Designing a minibinder for a DsbA family oxidoreductase

How can a small protein grip a surface where greasy side chains lie among arginines? Nonpolar groups favor burial, while charges are costly to take out of water without a partner. This is the problem posed by our site on a DsbA family oxidoreductase from Rhodospirillales. All structures and binding outcomes here are computer predictions, not measurements.

The target: MAHGPAHEESGSGNVSGPPRHGRTRQNTGMRRPERFPPPASASIIGAVNVLSPPRARLSIEVVFDLVCPWCFLGIRRLRRALRSRPDVMADMVWRPFLLNPDAGVGGIQRSDYIARRFGGEDRTRRLHTTLAELGRVEDIAFRFDLLHRSVSSLDAHRLVRMAARIGRADEAVDRLFTGYFTQGLDIGRQDVLLPLGVSLGLEQATLHRFLSGNAEVEDVHAENLRAHRLGINGVPCFVVSGRHAIAGAQEPEVLERLLDIAITEGEFA

The starting binder, 77 residues long: MSRRFRFFLEETEEEIEEILDEYEDAIEELIRTEDKGEIEDPEVREALNDLKDRLALRFGISDDMFIDIVEEYAEER

Each mutant is compared with the template, the best design so far.

1. Problem: Is the F5K mutant a predicted improvement in binding? Solution: No, it is neither better nor worse. The binder's Phe5, in the opening loop, rests on the target's Leu230 and Ala245, whereas lysine finds no lasting partner. Elsewhere, binder Glu46 pairs with target Arg126 and binder Asn49 meets target Arg123, which may offset the loss. The template stays.

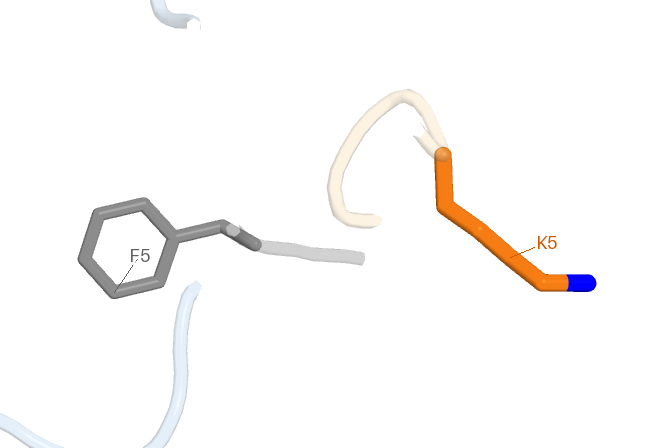
F5K, with the old binder overlaid on the new pose and no target residue near enough to draw; close-ups show old side chains gray, new ones orange and target residues blue. Only one of the repeated predictions is pictured each time, with dashes for its possible hydrogen bonds; the text follows the consensus of the predictions, so the two can differ.

2. Problem: Does N49I gain or lose predicted affinity? Solution: Neither. In the binder's second helix, Asn49 lies against target Phe118. Isoleucine keeps that contact and also reaches target Arg123, but the extra nonpolar surface brings no evident benefit, so Asn49 remains.

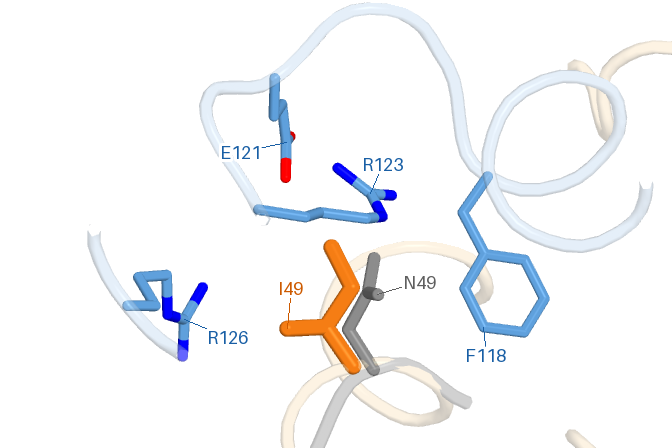
N49I with target Phe118, Glu121, Arg123 and Arg126.

3. Problem: Consider E46T. Does it raise, lower or preserve modelled binding? Solution: It preserves it. Neither glutamate nor threonine at this second-helix position holds a steady contact with the target, so there is apparently little to lose. The template is unchanged.

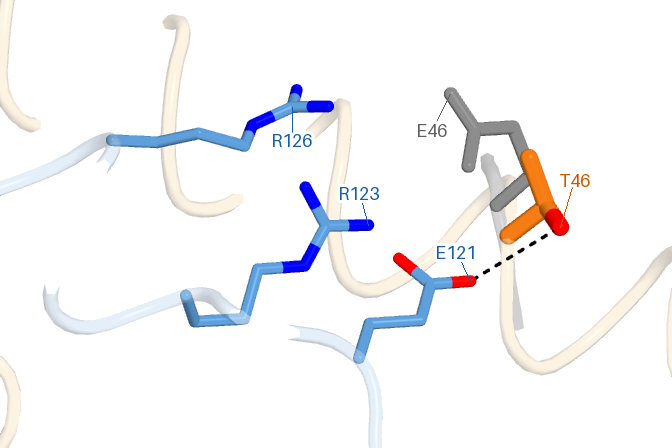
E46T with target Glu121, Arg123 and Arg126.

4. Problem: Does E34R do anything to predicted binding? Solution: Not really. The binder's Glu34, in the loop after the first helix, only grazes target Arg117, and arginine does the same. The contact is probably too marginal for a charge reversal to register. Glu34 stays.

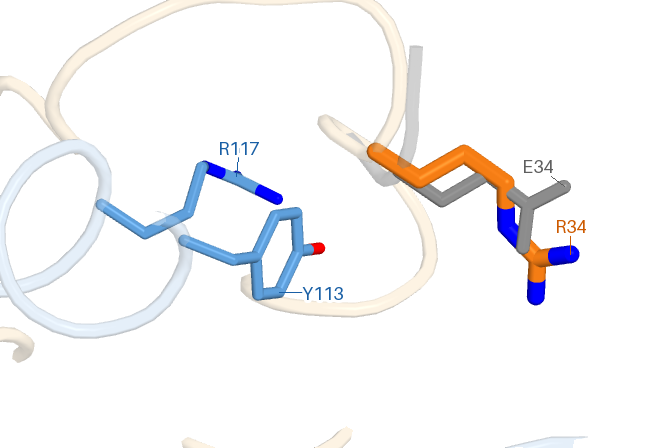
E34R with target Tyr113 and Arg117.

5. Problem: With E46Q, is the binder expected to become less sticky? Solution: No, it is about equally sticky. Glutamine, like the glutamate it replaces, has no regular target partner. Taken with threonine, this suggests that the template does not depend on a charge at binder position 46. We leave it as it is.

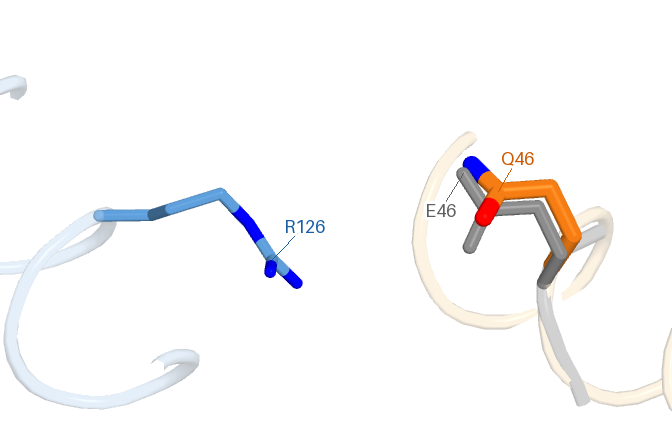
E46Q with target Arg126.

6. Problem: Does K36E improve computed affinity? Solution: Yes, it does. The binder's loop residue Lys36 has no steady target contact, while glutamate settles against target Phe118. The pose shifts, and binder Asp53 gains a salt bridge to target Arg123. Meanwhile, binder Leu30 leaves target Phe118, and binder Thr33 and Gly37 each lose a hydrogen bond to target Arg117. Swapping positive charge for negative plausibly suits this arginine-rich region, though the rearrangement blurs the cause. This mutant becomes the template.

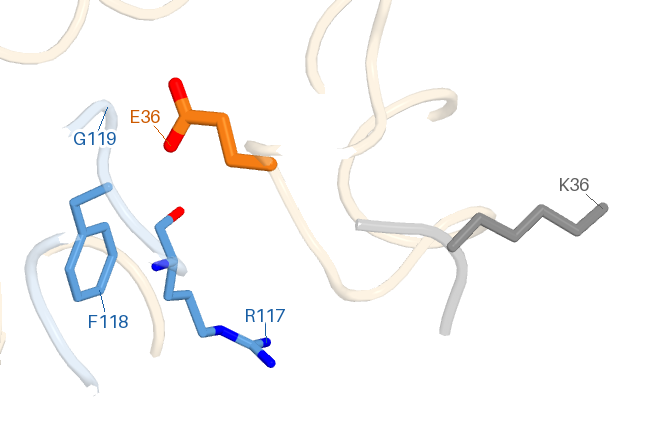
K36E with target Arg117, Phe118 and Gly119, the old binder overlaid on the new pose.

7. Problem: Does F5V represent an improvement in predicted binding? Solution: No, a regression. Here the binder's Phe5 touches target Pro5 and Ala245, and valine retains only Ala245. The binder moves, and its Leu9 comes away from target Val254. Since lysine was tolerated on the earlier template, losing the ring is unlikely to be the whole story; short, branched valine may seat the loop less well. Phe5 stays.

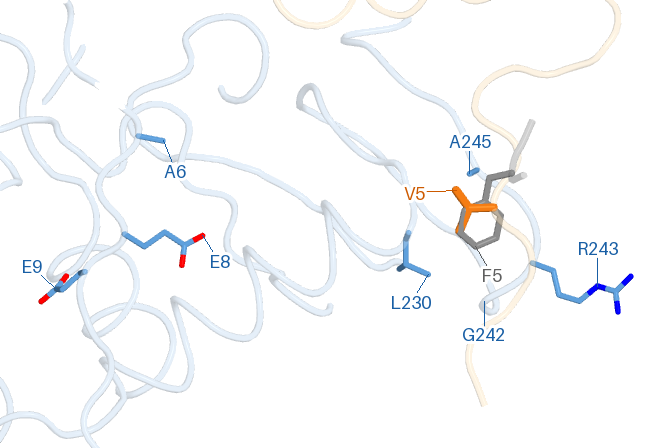
F5V with nearby target residues, including Leu230, Arg243 and Ala245.

8. Problem: Is R45Y expected to gain or lose affinity? Solution: It loses affinity. The binder's Arg45, in the second helix, has no stable contact in this template. Tyrosine leans on target Phe118 and hydrogen-bonds to the backbone there and at Gly119. The pose changes, bringing binder Leu30 and Thr33 to target Arg117 but breaking the salt bridge from binder Asp63 to target Arg123. The new contacts may not repay that disturbance, and the mutation is dropped.

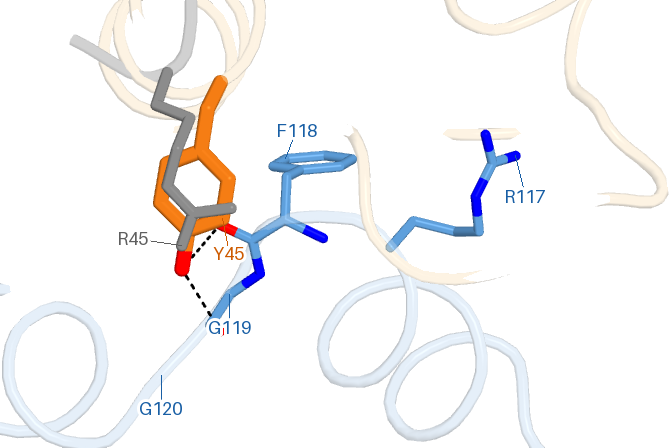
R45Y with target Arg117, Phe118, Gly119 and Gly120.

9. Problem: Take L9A. Does it raise, lower or preserve predicted binding? Solution: It lowers it sharply. Leu9, in the binder's opening loop, nestles against target Val254 and Arg257. With alanine, no reliable bound arrangement emerges. A methyl group presumably cannot fill the space that leucine occupies, costing the loop an anchor. We keep Leu9.

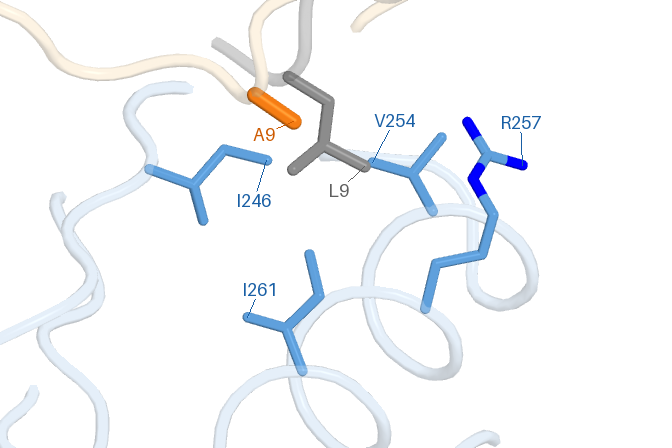
L9A with target Ile246, Val254, Arg257 and Ile261.

10. Problem: Does E34Q affect modelled binding at all? Solution: Yes, it weakens it. Binder Glu34 now has no steady contact, and glutamine merely brushes target Tyr113 and Arg117. In a shifted pose, binder Phe7, Leu30 and Thr33 gain contacts, while binder Phe5 leaves target Ala245 and binder Lys52 and Asp63 lose target Arg123. Arginine was tolerated here earlier, so lost negative charge is not a sufficient explanation. The template stands.

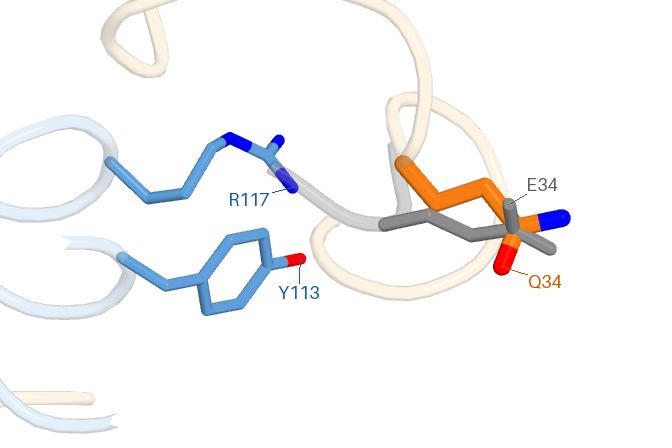
E34Q with target Tyr113 and Arg117.

11. Problem: Does D64N make the binder less sticky in the prediction? Solution: No, it is about as sticky as before. In the binder's third helix, Asp64 skims target Leu99, Ile114, Asn233 and Gly234, while asparagine rests on target Arg110. The pose shifts with the same gains and losses elsewhere as in E34Q, so those changes alone cannot explain either outcome. Asp64 is retained.

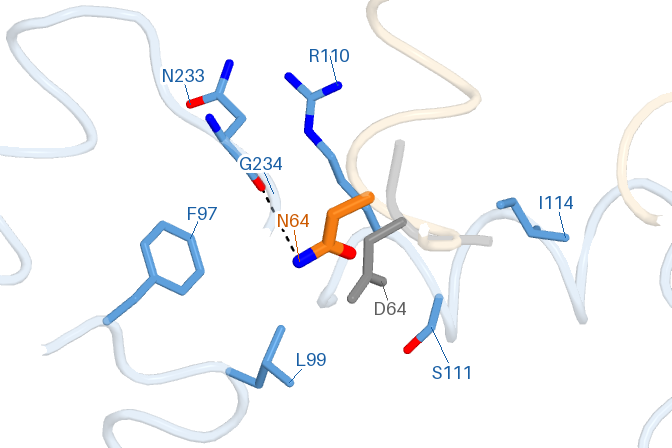
D64N with nearby target residues, including Leu99, Arg110, Ile114, Asn233 and Gly234.

12. Problem: Does L20E improve the binder's predicted affinity? Solution: Yes, affinity improves. Neither leucine nor glutamate at this first-helix position makes steady contact with the target, although the pose shifts. The contacts offer no explanation; long-range attraction to the target's arginines is one possibility. The new template is K36E+L20E.

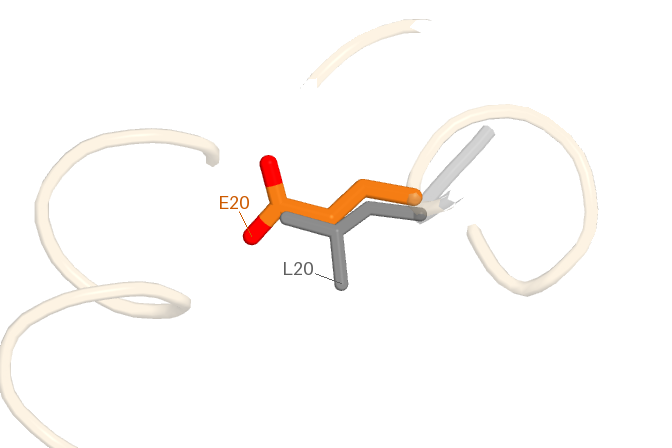
L20E, with no target residue near enough to draw.

13. Problem: Is K52H an improvement in computed binding? Solution: No, it is a step back. The binder's Lys52, in the second helix, lies along target Arg123. Histidine keeps that contact and adds target Ile114, and binder Phe8 and Leu30 also gain contacts. However, binder Asn49 loses target Arg123, and binder Asp68 loses its hydrogen bond to target Asn233. A rigid, polar ring may fit this spot poorly. The mutation is set aside.

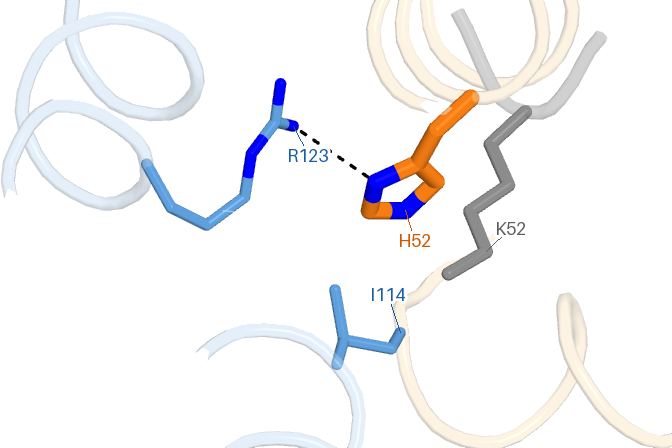
K52H with target Ile114 and Arg123.

14. Problem: Does K52L gain or lose modelled affinity? Solution: It gains affinity. Where the binder's lysine meets only target Arg123, leucine also presses on target Phe118. As the pose adjusts, binder Leu30 reaches that ring too, and binder Leu30 and Thr33 hydrogen-bond through their backbones to target Arg117. Binder Asn49, Ser62 and Asp68 each give up a contact. Histidine also largely removes the positive charge, so leucine's nonpolar shape is the likelier advantage. The template becomes K36E+L20E+K52L.

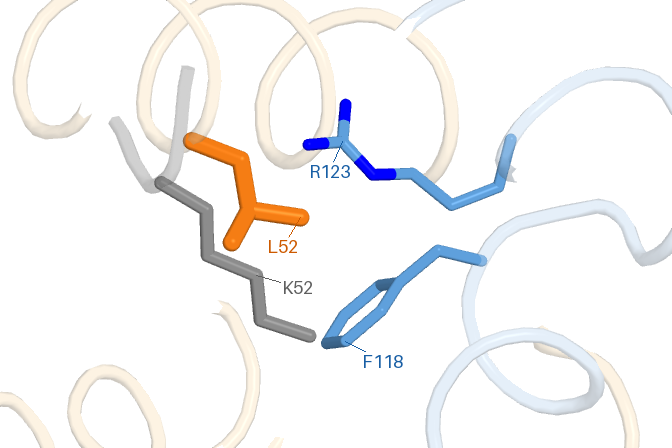
K52L with target Phe118 and Arg123.

15. Problem: Consider D53K. Does it raise, lower or preserve expected binding? Solution: It lowers it drastically. Asp53, in the binder's second helix, forms salt bridges with target Arg123 and Arg126. With lysine, the prediction finds no trustworthy pose, probably because attraction to those arginines turns into repulsion. Asp53 stays.

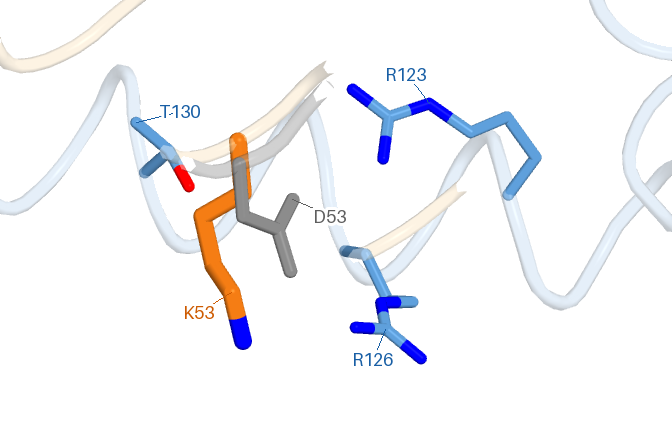
D53K, overlaid on the earlier design's pose, with target Arg123, Arg126 and Thr130.

The best design overall is K36E+L20E+K52L, predicted with a confident interface and far better binding than the start: MSRRFRFFLEETEEEIEEIEDEYEDAIEELIRTEDEGEIEDPEVREALNDLLDRLALRFGISDDMFIDIVEEYAEER

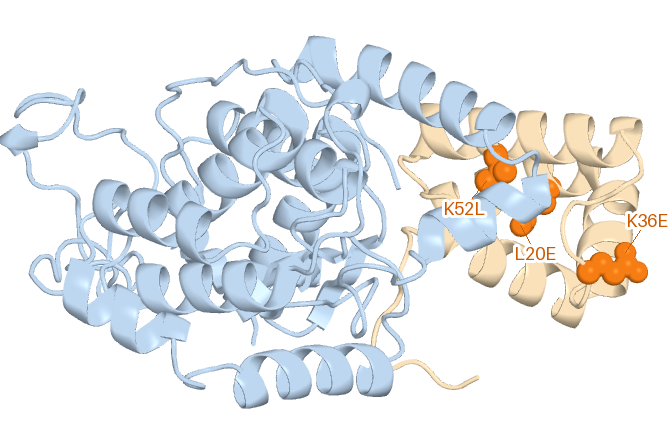
The final complex, with the target pale blue, the binder pale orange and side chains that differ from the start as orange spheres.

What, then, does this target want? The predictions most clearly favor a sizeable hydrophobic side chain at binder position 9, against target Val254 and Arg257, and an acidic one at binder position 53, facing target Arg123 and Arg126. They also favor leucine at binder position 52, joining Leu30, Ile39, Leu48, Phe66 and Ile67 around the target's Phe118. Glutamates at binder positions 20 and 36 help, perhaps indirectly, since neither holds a steady contact in the final complex.

Other modelled contacts go untested by mutation. Binder Phe7 and Gly60 make backbone hydrogen bonds with target Ala247 and Ala249, binder Leu57 and Met65 add nonpolar packing, and binder Glu11 and Asp63 pair with target Arg257 and Arg123.

The predictions argue against shrinking binder Leu9 or reversing the charge of binder Asp53, and less strongly against valine at binder position 5, glutamine at 34, tyrosine at 45 and histidine at 52. They favor nonpolar packing around the target's Phe118 and acidic partners for its arginines, but an added contact is no guarantee of a better design.